Substitutions in a nanobody against prefoldin subunit 6

Our target is probable prefoldin subunit 6, from Eumetazoa: MTEEIQMNLKTEMDKYKQVERDYHKALSQRQQLDGQLNENIAVKKELDLLKSQDDVFKLIGPVLIKQDLEEAKQNVSKRMEYISSELKRVEELIASLDKKQDMHQETLEKYQQMFQQAQIKASLNQPKA

Our starting nanobody, numbered sequentially along its chain, is: DVQLVESGGGSVQAGGSLRLSCAASGRTVRKYVMAWFRQAPGKEREFVVAINALLGETSYADSVKGRFTISVDNAKDTVYLQMNSLKPEDTAVYYCAAGRFWSADENYYEYWGLGTQVTVSS

Every structure here is computed, and every binding outcome is inferred from those structures rather than measured.

We begin with L55I+R100N, and predicted affinity for the target is reduced. In the starting design, our first template, binder L55 rests against target M13, Y16 and K17, while binder R100 forms salt bridges with target D98 and D102. Asparagine has neither arginine's reach nor its charge, a plausible cause, but the mutant cannot be placed reliably and either substitution could be responsible.

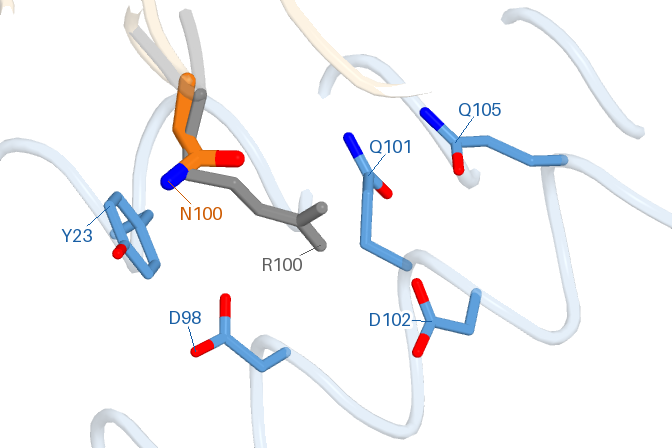
R100N overlaid on the template's pose near target Y23, D98 and D102, with the old side chain gray, the new one orange and target residues blue. Only one of the repeated predictions is pictured each time, with dashes for its possible hydrogen bonds; the description keeps to bonds found in a majority of the models.

Next we put R30H+Y108W on the binder, and predicted affinity falls far below the template's. Binder R30, in CDR1, pairs with target E109, and binder Y108, in CDR3, leans on target L27. A mostly neutral histidine may give up that pairing, and tryptophan may be too bulky, though we have no dependable structure to check.

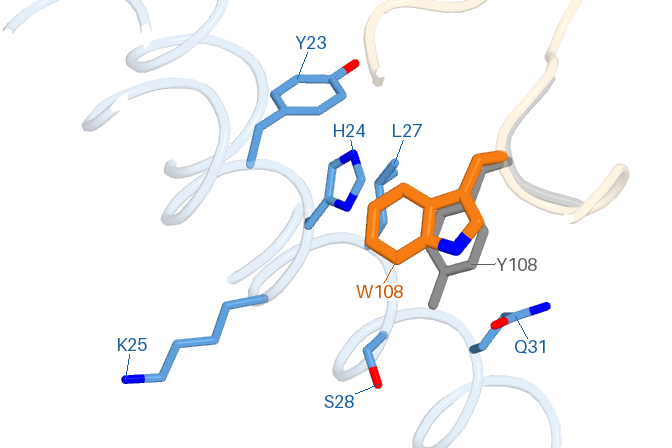
Y108W overlaid on the template's pose beside target H24, L27 and S28.

L55G+S103D is expected to make the nanobody bind far worse. Glycine removes the side chain that covers target M13, Y16 and K17, while aspartate adds a charge where binder S103 only grazes target H24. Losing hydrophobic cover seems the likelier cost, but the mutant's placement is uncertain.

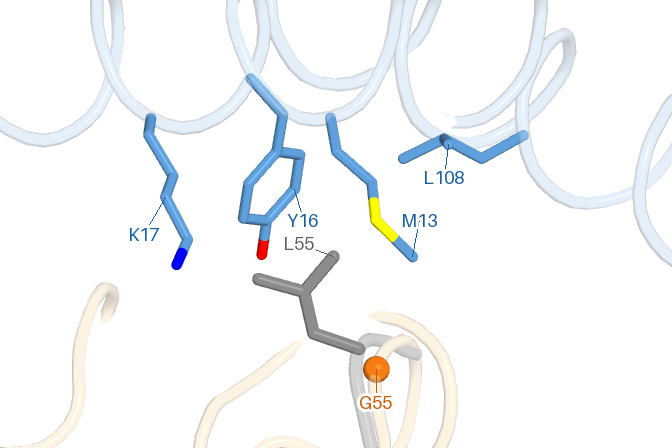
L55G overlaid on the template's pose among target M13, Y16 and K17.

Now we model K31Q+F101L, which appears to impair binding. In the template, binder K31 makes a backbone hydrogen bond to target Q105, and binder F101 spreads across target V19, E20, Y23, H24 and Q101. A positive charge and an aromatic ring disappear together, and without a convincing complex we cannot say which matters.

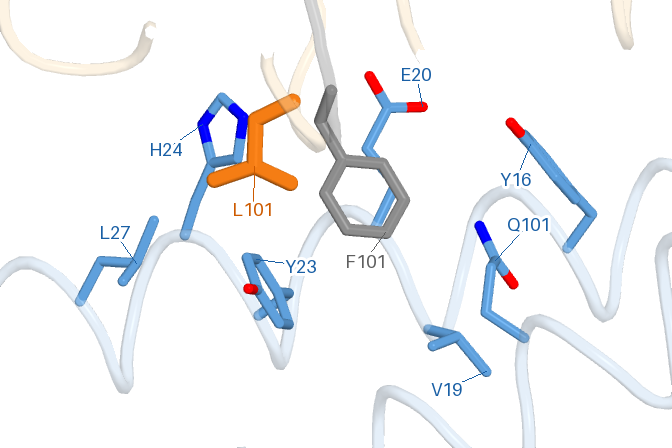
F101L overlaid on the template's pose against target E20, Y23 and H24.

The binding prediction for F101V+N107A is a gain. Valine keeps contact with target E20, Y23 and H24 but lets go of V19 and Q101. Binder position 107 only brushes target Q31, before and after. A small, branched side chain may seat the loop more comfortably against this helix, although the credit belongs to the pair. This mutant becomes the template.

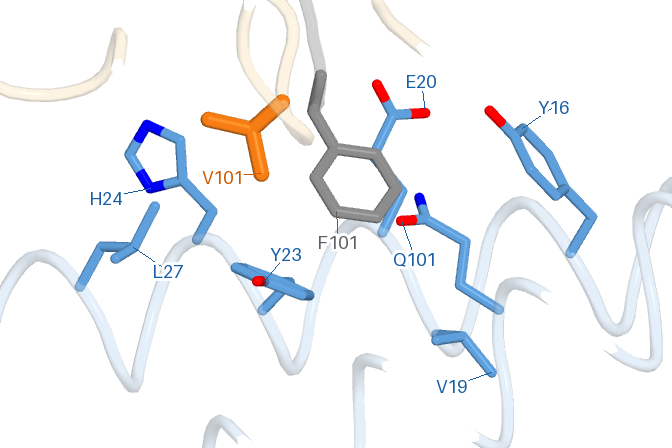
F101V with target V19, E20, Y23, H24 and Q101.

E110R likely leaves complex formation about the same, according to the prediction. The glutamate skims target Y23, and the arginine skims target D98. Binder R100 trades its hydrogen bonds with target Q101 for one to the backbone of target D98, and binder E57 loses its salt bridge with target K17. Position 110 may be too peripheral for its charge to count, and we keep the template.

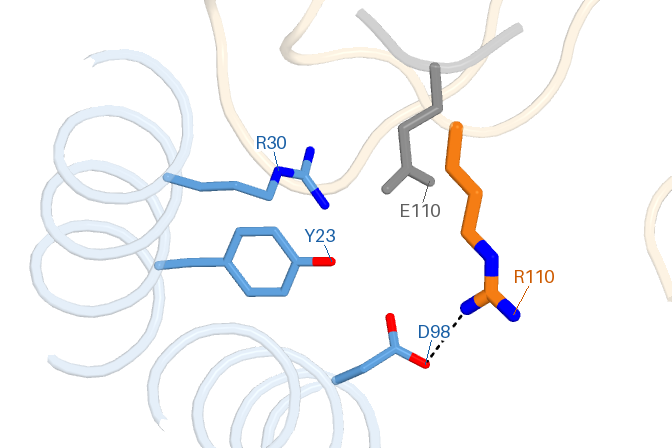
E110R near target Y23, R30 and D98.

After R100Y+Y108A, predicted affinity is sharply reduced. Binder R100 lies along target Y23, hydrogen bonds to Q101 and pairs with D98 and D102, while binder Y108 covers target H24 and L27. No trustworthy arrangement emerges for the mutant. Tyrosine cannot make those salt bridges and alanine offers little surface, so we probably lose two supports at once.

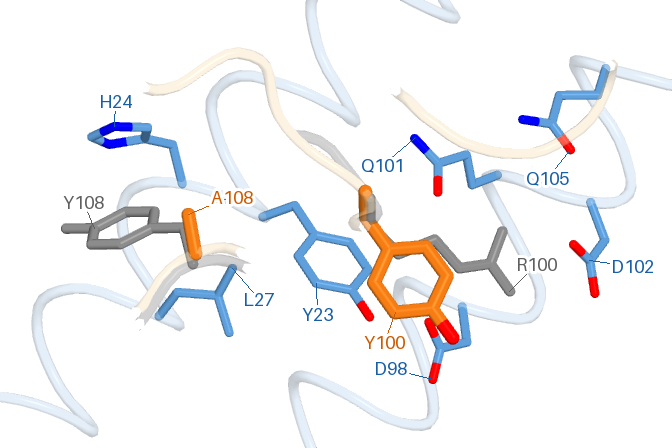
R100Y+Y108A overlaid on the template's pose near target H24, L27, D98 and D102.

With R100V+V101F on the binder, computed affinity drops far below the template's, and there is no clear binding geometry. Valine at 100 has no charge to offer target D98 and D102, and the original ring returns at 101, the position facing target E20, Y23 and H24. The starting design accommodates that ring, so I suspect the missing arginine more.

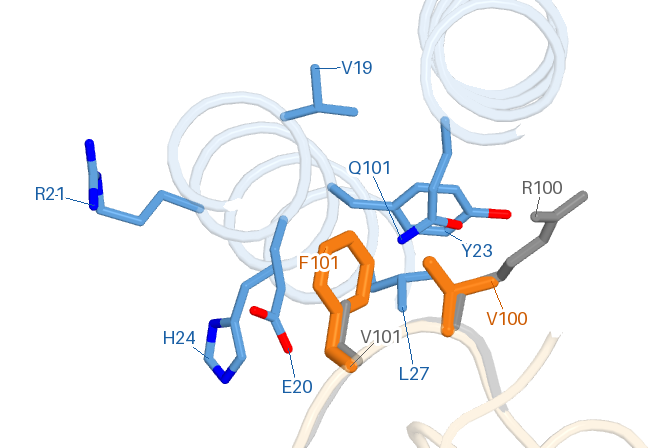
R100V+V101F overlaid on the template's pose near target E20, Y23, H24 and Q101.

S103E is predicted to make the nanobody bind much as before. Serine and glutamate alike hardly reach target H24, which may be why the charge is tolerated. Elsewhere, binder R100 shifts its hydrogen bonding from target Q101 to Q105, and binder E110 gains a hydrogen bond to target Y23. The template stays.

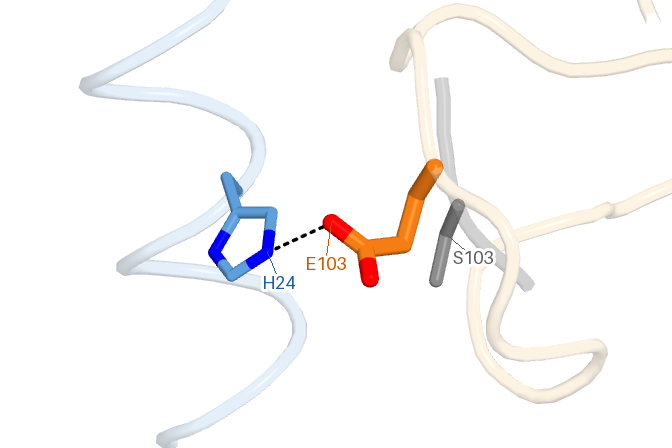
S103E beside target H24.

Here we model D105N, and it appears to enhance binding. The aspartate only grazes target Q31, whereas the asparagine hydrogen bonds to it. The two are nearly the same size, but an amide can donate a hydrogen bond as well as accept one, which probably suits a glutamine partner. Binder L54 also picks up contact with target E109. We carry D105N forward.

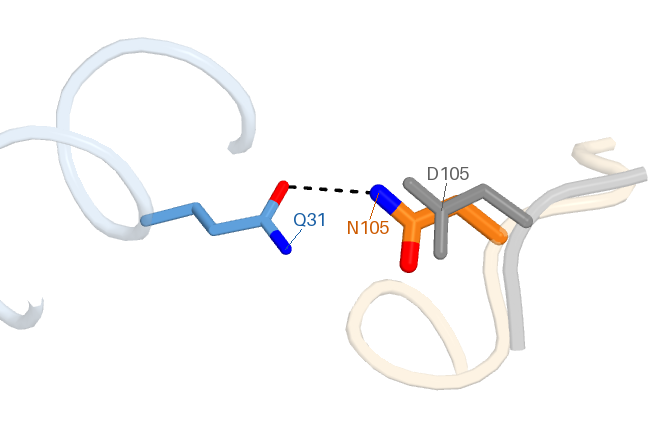
D105N beside target Q31.

The computed binding call for V101P is a loss. Valine touches target E20, Y23 and H24, and proline shifts to Y23, H24 and L27. Binder R30 and W102 gain backbone hydrogen bonds, but binder R100 loses its packing against target D98 and its backbone hydrogen bond to target Q101. Proline's constrained backbone may be pulling its neighbor out of position.

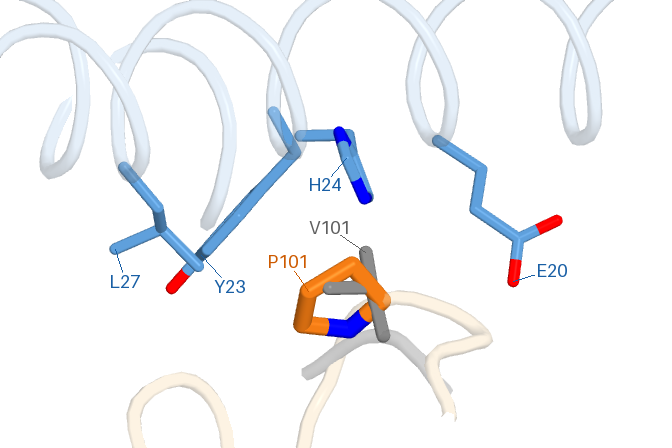
V101P against target E20, Y23, H24 and L27.

R100K+V101H likely disfavors complex formation, by a wide predicted margin. Of the arginine's contacts, lysine keeps only the salt bridge with target D102. Histidine hydrogen bonds to target E20 and D98 but gives up valine's contact with target H24, and binder R30 and K31 lose their salt bridges. Positive charge alone may be insufficient at 100, though the histidine could share the blame.

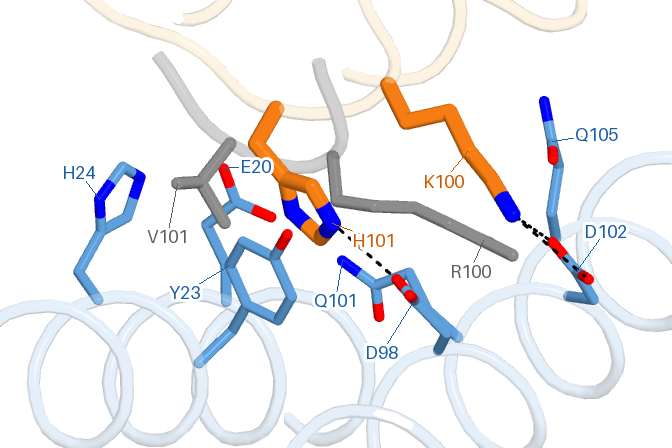
R100K+V101H among target E20, Y23, H24, D98 and D102.

Predicted affinity after V101H+A107N is greatly reduced. A larger, polar ring replaces the valine lying against target E20, Y23 and H24, and the original asparagine replaces an alanine on the fringe of target R30 and Q31. The mutant has no reliable placement. Histidine now features in two large losses, which is suggestive, but neither isolates it.

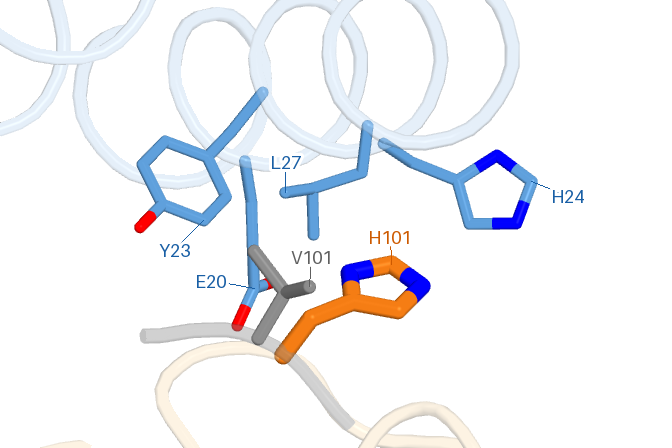
V101H with target E20, Y23, H24 and L27.

We put K31R+V101S on the binder, and modeled affinity decreases relative to the template. Arginine preserves the lysine's salt bridge with target D102 and rests against target Q105 in place of a backbone hydrogen bond. Serine retains only target H24 from the valine's patch, and binder R100 loses its hydrogen bonds with target Q101. The thinner packing at 101 is a reasonable suspect.

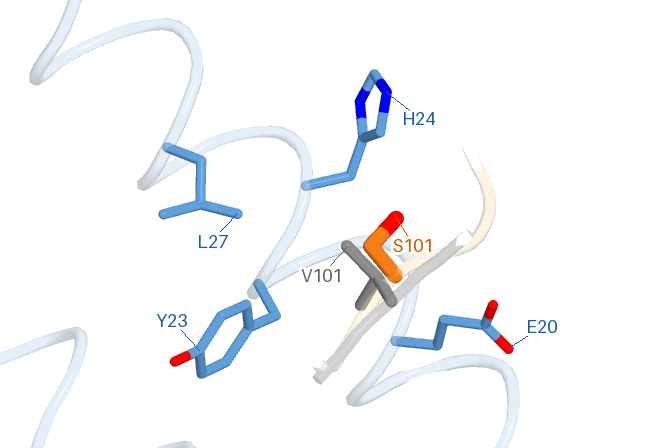
V101S near target E20, Y23 and H24.

V101S+W102F is expected to make the nanobody bind worse. Serine now hydrogen bonds to target H24 instead of packing as valine does, and the backbone hydrogen bond from binder position 102 moves from target H24 to E20. Both serine mutants carry a second substitution, but together they suggest that a small polar group is a poor exchange for valine's nonpolar surface.

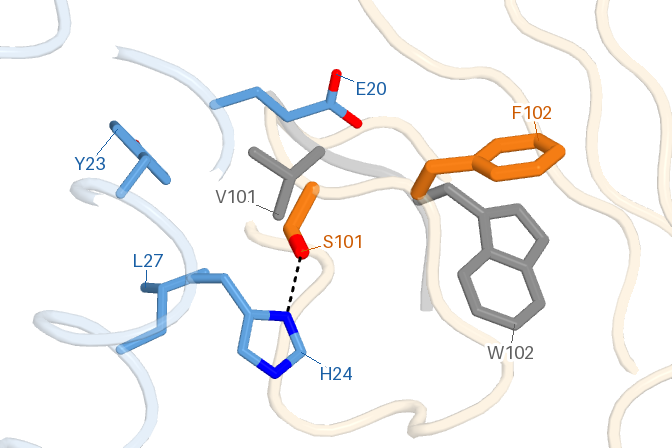
V101S+W102F beside target E20, Y23, H24 and L27.

What we model next is R100T+Y108D, and it appears to impair binding severely. Threonine cannot replace the arginine's salt bridges with target D98 and D102. Aspartate puts a charge where the tyrosine ring covers target H24, L27 and S28, and burying charge against leucine is usually costly. This is inference from the template, since the mutant finds no convincing fit.

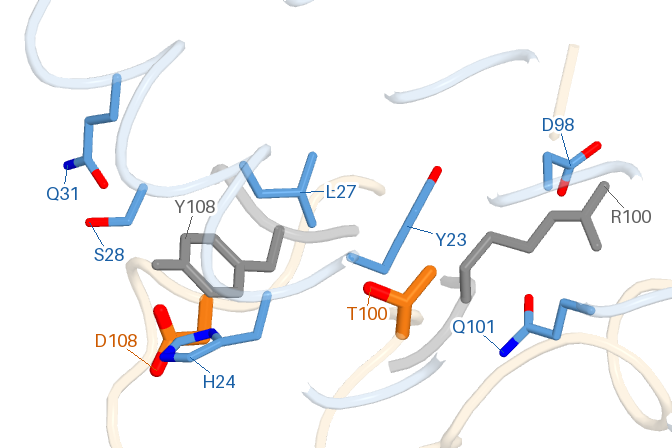
R100T+Y108D overlaid on the template's pose near target H24, L27, S28 and D98.

For W102N+E110R, the predicted binding call is a gain. The tryptophan's backbone hydrogen bond to target H24 disappears, and asparagine only brushes target E20. Arginine just reaches target D98, where the glutamate has no lasting contact. Binder V101 gains contact with target L27, and binder R100 hydrogen bonds to the backbone of target D98. Yet binder E57 loses its salt bridge with target K17 and sits near the like charge of target E20, so the contacts do not readily explain the gain. E110R alone makes little difference on an earlier template, which points toward W102N or the combination. We keep both.

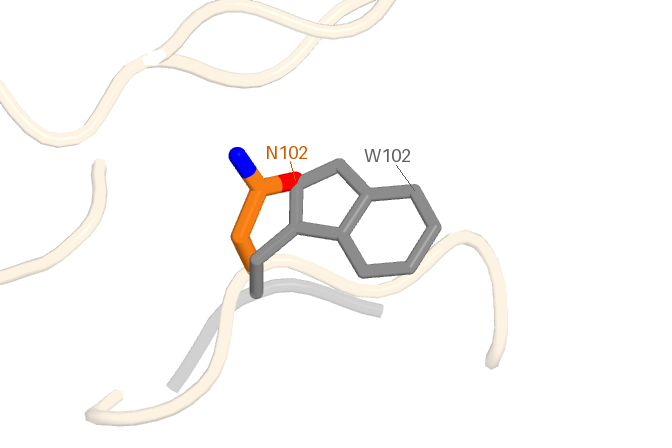
W102N on the binder, with no target residue close enough to be drawn.

That gives us the best design overall, F101V+W102N+D105N+N107A+E110R, predicted to bind far better than the start, with moderate confidence in its interface: DVQLVESGGGSVQAGGSLRLSCAASGRTVRKYVMAWFRQAPGKEREFVVAINALLGETSYADSVKGRFTISVDNAKDTVYLQMNSLKPEDTAVYYCAAGRVNSANEAYYRYWGLGTQVTVSS

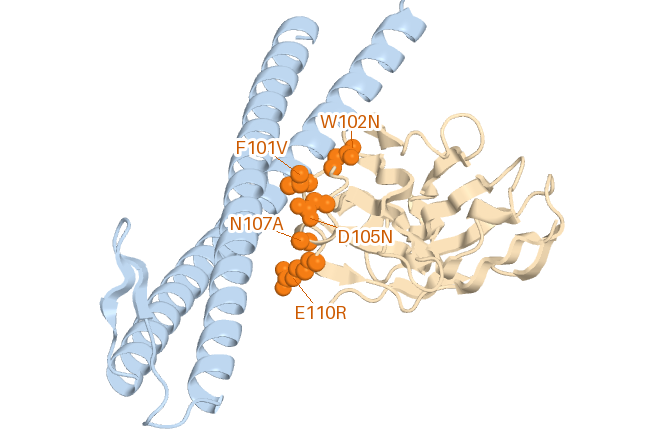
The whole final complex, with the target pale blue, the binder pale orange and the side chains that differ from the start as orange spheres.

So what does this target want from a binder? The predictions favor a CDR3 anchored by arginine at 100, long enough to lie along target Y23 and Q101 and pair with both D98 and D102. Next door they favor a compact, nonpolar valine at 101 against target Y23, H24 and L27, and farther along, a neutral amide at 105 for target Q31. Binder Y108 supplies an aromatic surface for target H24, L27 and S28. Alanine at 107, asparagine at 102 and arginine at 110 arrive in favorable pairs, so their individual worth is less certain.

Outside CDR3, the favored design keeps leucines at 54 and 55 over the hydrophobic patch around target M13, Y16 and L108, and positive charges at 30 and 31 facing target E109 and D102. Binder positions 103 and 110 appear tolerant of the charge changes tried singly.

The predictions argue against proline at 101 and, less directly, against serine or histidine there. Every mutant that replaces binder R100, Y108 or L55 is also predicted to bind worse. Each of those carries a second substitution, but the pattern favors leaving these supports in place and refining the loop around them.